The surface that this binder covers on glutathione S-transferase is made of helices and neighboring loops, where hydrophobic side chains lie among many arginines and lysines. The binder is a 63-residue miniprotein.

Target sequence: MLRIWGRLSSINVQKVVWCARELHLDHERIDIGNQKGELDTEAYVRLNPNRLIPVIEDFRDTDVAGEPFVLWESNAIVRYLCARYGEDTLWPSDVKARASADRWMDWQTTTFSPAMVQAFLQLVRTPADKRDEAVIEKSCERTEPLAKMLDDALEGREFIGGDRFTMADVSLACAAHRWMGMPKAHTARPNLERWLAAMRARPAATGILELPLK

Starting binder: MYSPLEELALAIFRKALRKKRASGKISKKKEEEDEEWFLSMIREMREMKEPPGILSIALHYAK

Modelled complex:
């Protein structure tokens, strides 16, 4: 049994839940991070000292004392689940293919999502009367060339790694879902749009990549 | 439980909030809504590894 801690509206929780479903893993999700103080309890801090979501407890892979394997960082969790349970599917067996998947997942965390976060906070989390349009514009200016870079990389490819769905598609699609879901005019990105539609249509993404941004 | 930066931003925000309320520019209900919103922004930014800066949001509100 796999336990996943976090509200489903979190992009990072979405990565883990979607990954678990793609791997056909039985899991339970504990819905927290909605209210003040839920992540500040002594019990939760023992699971994740950063006070962030998601966290997993993997009861299928216990230590010698019978304690579950505990892990935080959504991309590390996705990598762990794919390596442990994904065979030669979501976890590329070829070293170069795996390194390419790794770099896209790192790029998602270090570059793509940070560029859009201000636009997200303003457009989705800030009422219109409090928005800072200059902040939105700057965030979008940083993100558009990154969205183009992803669009270009997807040209002629069914998945980011080529002809196979991998862990990299999970992390990128959750971030792309956030970007493309923002209530603003979007530059046409036909490869990105095609790929994201295919990701959204996957049975395991049902109820995840259909969620409106919140 | 607020960091020094968060406390500074909150002080700036609350000063602006009380001024808007006292001048009649916002209702008591709007005052409560705006404060809840600002506190939610602090929580959101704590959930980020490289938060964009709560002080700039407070300063923008105060304009």
């Amino acid at each position: 049994m796999l336990r996943i801690w976090g509200r489903l509206s979190s992009i990072n929780v979405q990565k883990v839940v979607w990954c678990a479903r793609e791997l056909h893993l039985d899991h339970e999700r504990i819905d927290i991070g909605n209210q003040k103080g839920e992540l500040d309890t002594e019990a939760y801090v023992r699971l994740n000292p950063n006070r962030l979501i998601p966290v997993i407890e993997d009861f299928r892979d216990t230590d010698v004392a019978g304690e579950p394997f505990v892990l935080w960082e959504s991309n590390a969790i996705v990598r762990y689940l794919c390596a442990r349970y994904g065979e030669d599917t979501l976890w590329p067996s070829d070293v170069k293919a795996r390194a390419s998947a790794d770099r896209w997942m790192d790029w998602q965390t270090t570059t793509f999502s940070p560029a859009m976060v201000q636009a997200f906070l303003q457009l989705v989390r800030t009422p219109a009367d409090k928005r800072d349009e200059a902040v939105i514009e700057k965030s979008c200016e940083r993100t558009e060339p990154l969205a183009k870079m992803l669009d270009d990389a997807l040209e002629g490819r069914e998945f980011i790694g080529g002809d196979r769905f991998t862990m990299a598609d999970v992390s990128l699609a959750c971030a792309a879902h956030r970007w493309m879901g923002m209530p603003k005019a979007h530059t046409a990105r036909p490869n990105l749009e095609r790929w994201l539609a295919a990701m959204r249509a996957r049975p395991a993404a049902t109820g995840i990549l259909e969620l409106p941004l919140k | 439980m607020y960091s020094p930066l968060e406390e500074l931003a909150l002080a700036i925000f609350r000063k602006a909030l009380r001024k808007k309320r006292a001048s009649g520019k916002i209702s008591k209900k709007k005052e409560e809504e705006d404060e809840e919103w600002f506190l939610s922004m602090i929580r959101e930014m704590r959930e980020m590894k490289e938060p964009p800066g709560i002080l700039s949001i407070a300063l923008h509100y105060a304009k």

All structures here are generated by a model, and every effect on binding is predicted from them rather than measured. Each variant makes one or more swaps in the template, the best design so far, and is compared with it.

We begin with S56->L in the binder's helix 3, where serine has no stable contact with the target. From what the model says, the swap likely enhances binding, and it enters the template. Leucine finds no steady partner either, but binder W37, E44 and M45 gain contacts with target T126, R178 and Q118, respectively, while W37 leaves target P127. The benefit may be indirect, through how the helices settle.

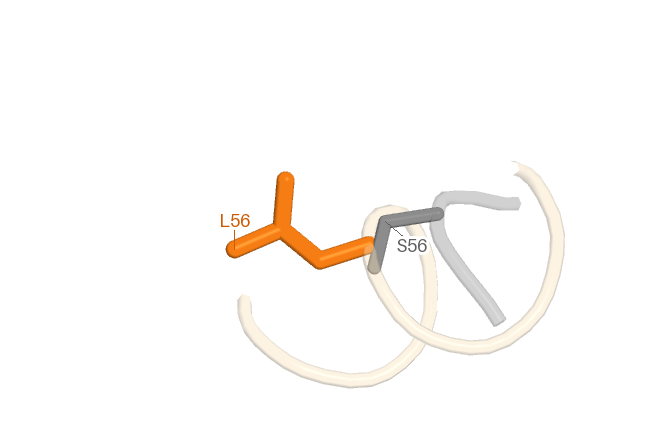
Close-up of S56->L, with the old side chain gray and the new one orange; target residues, blue elsewhere, are too distant to appear. These views use one predicted model apiece and draw its polar contacts as dashes; the text counts only contacts that most of the models share.

In helix 2, E36->D shortens a glutamate that grazes target K36, and M41->A trims a methionine lying against target L121 and R125. This variant is predicted to bind more favorably than the template, and both swaps are kept. D36 forms a salt bridge with target K36, and A41 still touches target L121. Either the charge pair or the reduced bulk could be responsible.

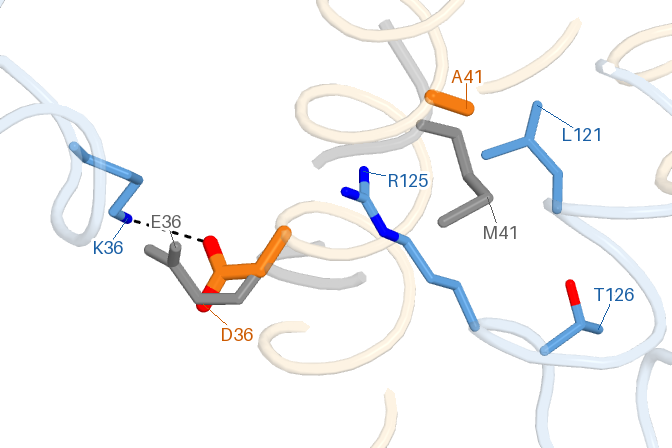
M41->A and E36->D, with target K36, L121, R125 and T126.

M48->D replaces a helix 2 methionine that rests on target I11 and V117. Predicted engagement is greatly reduced, so the template stands. Aspartate keeps touching target V117 and pairs with target R178, but loses I11. A salt bridge probably cannot repay the cost of stripping water from a charge in these partly hydrophobic surroundings.

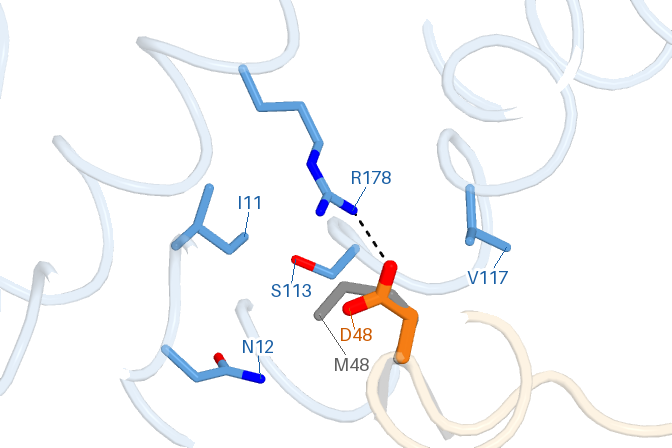
M48->D, with target I11, V117 and R178.

The next variant combines W37->L, M45->N and I57->M. Binder W37 touches target T126 and K130, binder M45 covers target V117, Q118 and L121, and binder I57 also meets Q118. Modeling suggests that the trio greatly loosens binding, and it is dropped. No reliable placement of the binder emerges. Losing the tryptophan ring or making position 45 polar could each matter, but the effects cannot be separated.

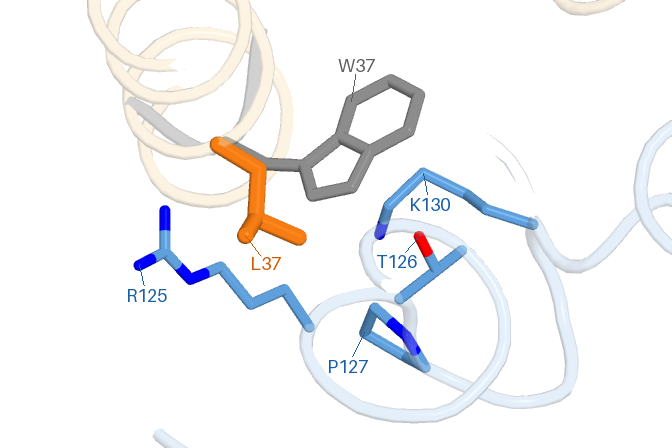
W37->L, overlaid on the template's pose, with target R125, T126, P127 and K130.

E47->F puts an aromatic ring where a helix 2 glutamate pairs with target R7. According to the model, this likely diminishes binding sharply, so E47 stays. The variant's position on the target is uncertain. Loss of the charge pair, crowding by the ring, or both may be to blame.

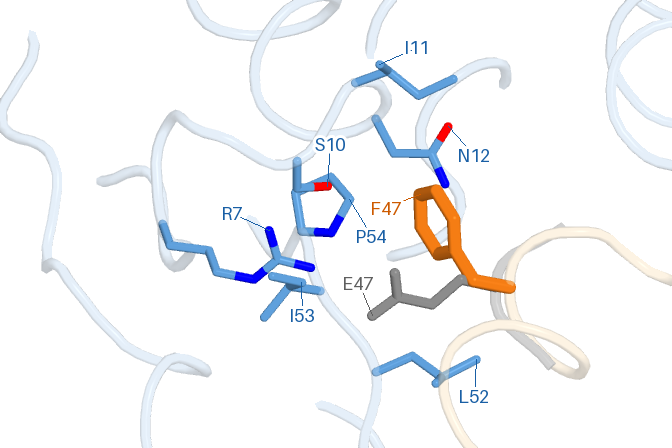
E47->F, overlaid on the template's pose, near target R7, N12 and I53.

In the binder loop after helix 2, E50->D shortens a residue that touches target P114 and V117 and forms a salt bridge with target R142. The variant is predicted to bind less favorably and is set aside. Aspartate preserves the packing but loses the bridge. The charge is identical, so the problem is probably reach.

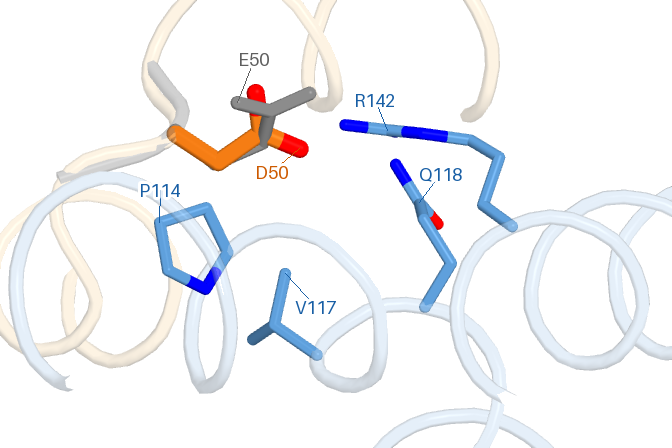
E50->D, with target P114, V117, Q118 and R142.

M48->V changes the binder's contact with target I11 and V117, while Y61->E replaces a helix 3 tyrosine that brushes target K130. Computed engagement falls far below the template's, and neither swap is kept. The model cannot place this variant with confidence. Valine is short and favors helices less than methionine does, but the new glutamate may also contribute.

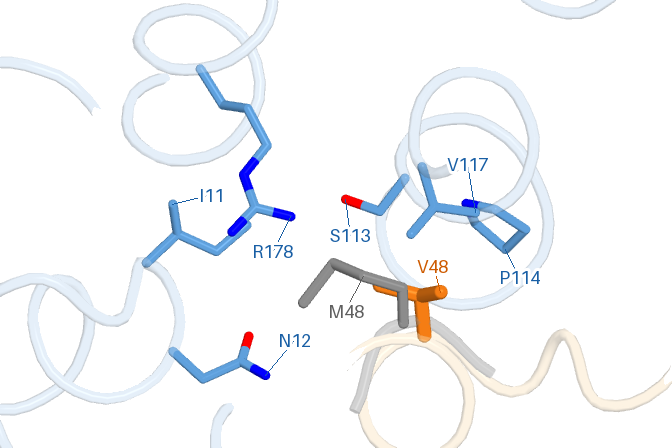
M48->V, near target I11, S113 and V117.

R43->L and K49->M remove two positive charges from the binder. In helix 2, R43 hydrogen-bonds to the backbone of target R51; in the loop, K49 pairs with target E73 and lies against target T109. The modeled complex suggests much looser binding, so the template is unchanged. L43 has no lasting contact, and M49 only skims target T109. Either lost polar interaction could account for the decline.

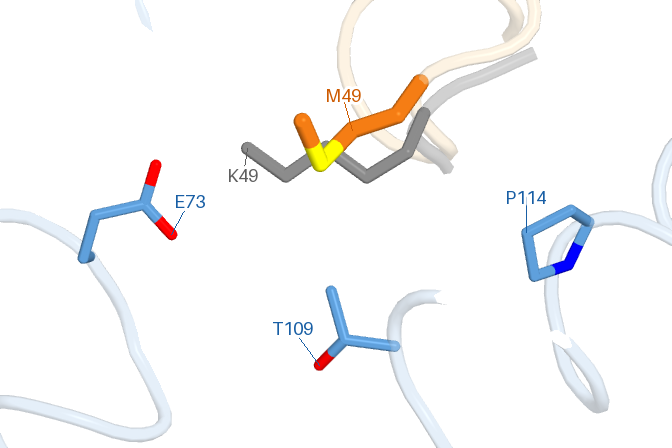
K49->M, with target E73, T109 and P114.

D36->L removes the binder aspartate paired with target K36. From what the model says, this likely has little effect on binding, and D36 remains. Leucine makes no stable contact, so the salt bridge appears dispensable. That hints that M41->A mattered more in the earlier pair, although it is not tested alone.

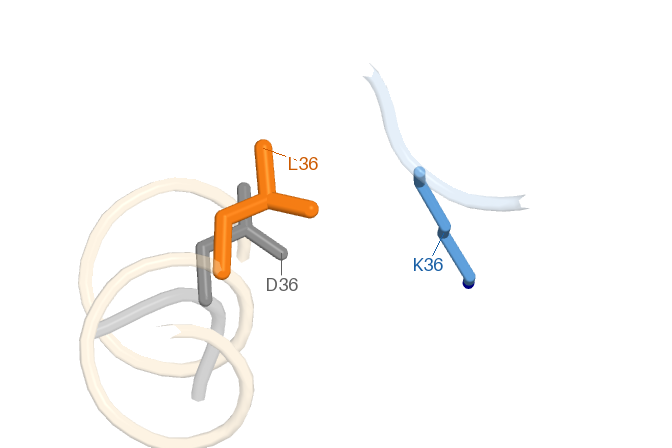
D36->L, with target K36.

M48->L comes with I57->Q, altering the binder residues that meet target I11 and V117 and target Q118, respectively. In simulations, the variant is predicted to bind far less favorably, and it is discarded. It has no dependable pose from which to read contacts. Branched leucine may fit poorly where flexible methionine lies, or helix 3 may need its hydrophobic isoleucine.

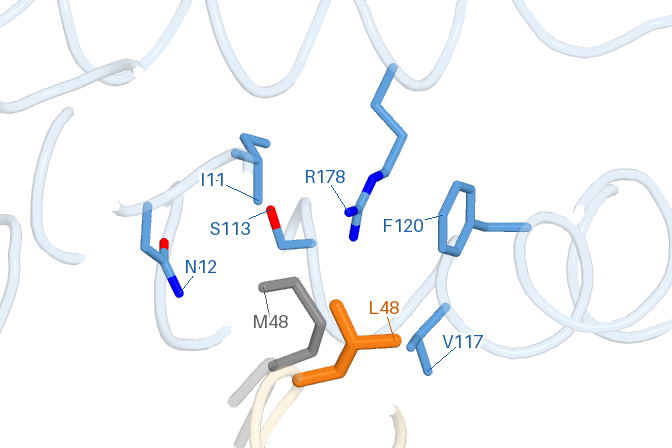
M48->L, near target I11, V117 and F120.

L56->S restores the original serine in helix 3, where the current template's leucine rests against target V135. Predicted engagement drops steeply, so leucine stays. The serine variant has no well-defined placement on the target. Together with the first variant, this suggests that a hydrophobic residue here helps seat helix 3, even when direct contact is not evident.

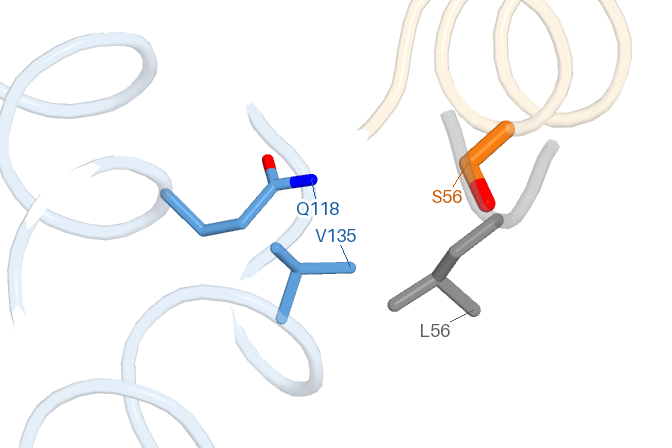
L56->S, with target Q118 and V135.

M45->L changes the helix 2 residue that covers target V117, Q118 and L121. The modeled complex suggests that this greatly tightens binding, and the variant becomes the template. Leucine keeps target V117 and L121 while giving up Q118. Elsewhere, binder M1 meets target R51, and binder H60 hydrogen-bonds to the backbone of target R131. Leucine may fit the hydrophobic patch more snugly, with less flexibility to lose on binding.

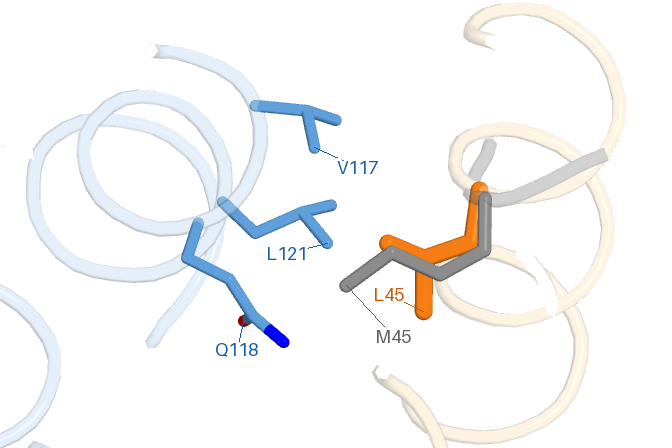
M45->L, with target V117, Q118 and L121.

Along helix 2, S40->D, R43->Q and M48->Q arrive together. In this template, S40 hydrogen-bonds to target R125, R43 only grazes target G33, N34, K36 and L52, and M48 rests on target I11 and V117. The model indicates that the combination likely enhances binding, and all three carry forward. D40 forms a salt bridge with target R125, Q43 hydrogen-bonds to the backbone of target R51, and Q48 preserves methionine's contacts. The new charge pair is a plausible contributor, though no swap is isolated. Glutamine seems tolerated at 48 because, like methionine, it is long, flexible and uncharged.

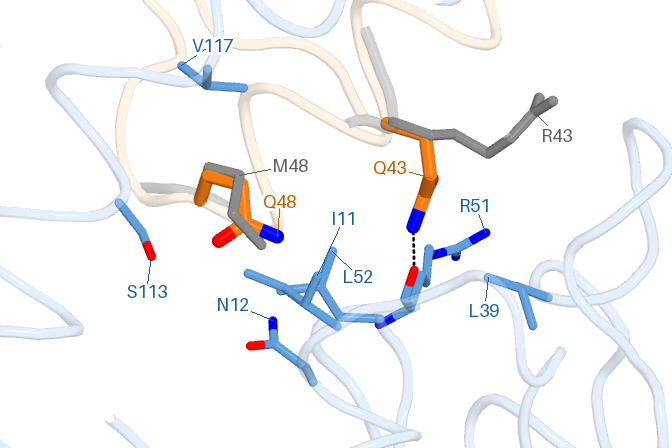
M48->Q and R43->Q, near target I11, R51, L52 and V117.

Q43->L replaces the binder glutamine bonded to the backbone of target R51. From simulations, this variant is expected to bind about as favorably as the template, which keeps Q43. Leucine only brushes target R51 and L52, so the hydrogen bond seems to add little. This points toward K49->M as the costlier half of its earlier pairing with R43->L, although the template has since changed.

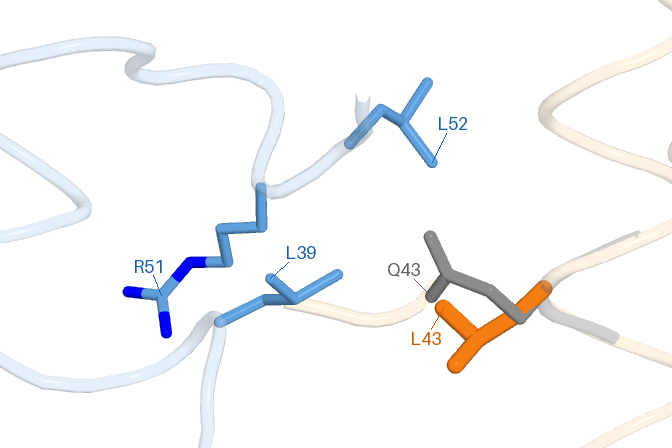
Q43->L, with target L39, R51 and L52.

K30->L, D34->E and L45->F all lie in helix 2. Binder K30 and D34 form salt bridges with target D129 and K130, respectively, and binder L45 sits on target V117 and L121. Computed engagement is much reduced, and the swaps are rejected. L30 loses its bridge, E34 keeps one, and F45 adds target Q118. Meanwhile, binder W37 loses its packing on target T126 and K130, and binder D40 its bridge to target R125. The larger ring may displace the helix, though the other swaps could share the blame.

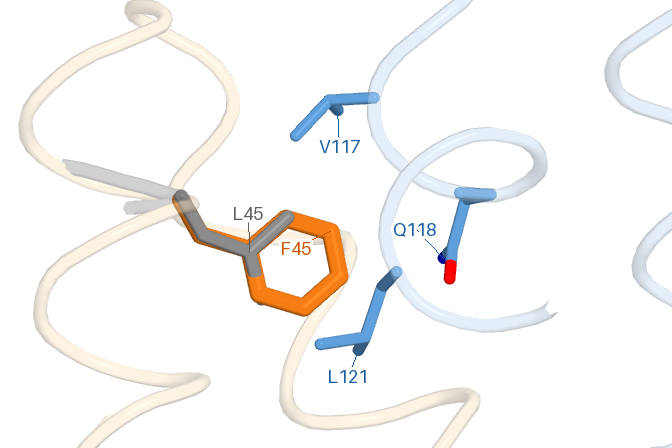
L45->F, with target V117, Q118 and L121.

The best design overall carries E36->D, S40->D, M41->A, R43->Q, M45->L, M48->Q and S56->L. It is predicted to bind far better than the starting binder, with a confidently modeled interface.

Final binder: MYSPLEELALAIFRKALRKKRASGKISKKKEEEDEDWFLDAIQELREQKEPPGILLIALHYAK

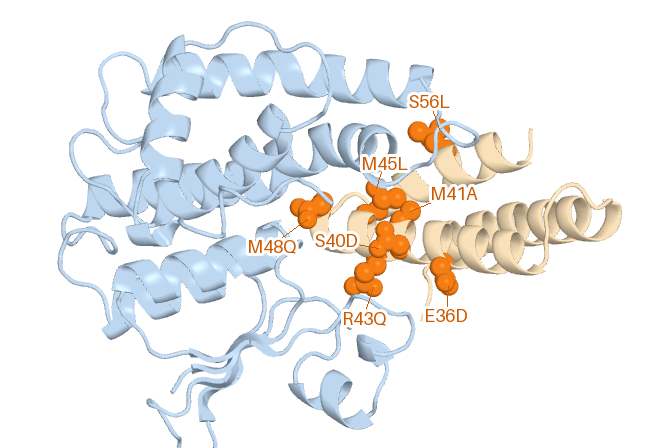
The whole final complex, with the target pale blue, the binder pale orange and the side chains changed from the start as orange spheres.

For this target, the predictions favor compact hydrophobic contacts surrounded by well-placed charges. The clearest preferences are leucine at binder position 45, against target V117 and L121, and leucine at 56, beside target V135. Glutamate is favored at binder positions 47, near target R7 and N12, and 50, where it reaches target R142. Binder position 48 suits a long, neutral side chain such as methionine or glutamine.

With less direct evidence, the models support keeping binder W37 against target T126 and K130, a small residue at 41, binder D40 and E44 facing target R125, and binder K49 opposite target E73. Binder positions 36 and 43 are more forgiving. The predictions argue against aspartate at 48 or 50, phenylalanine at 47 and serine at 56. Valine or leucine at 48 and asparagine or phenylalanine at 45 also warrant caution, though they appear only alongside other swaps.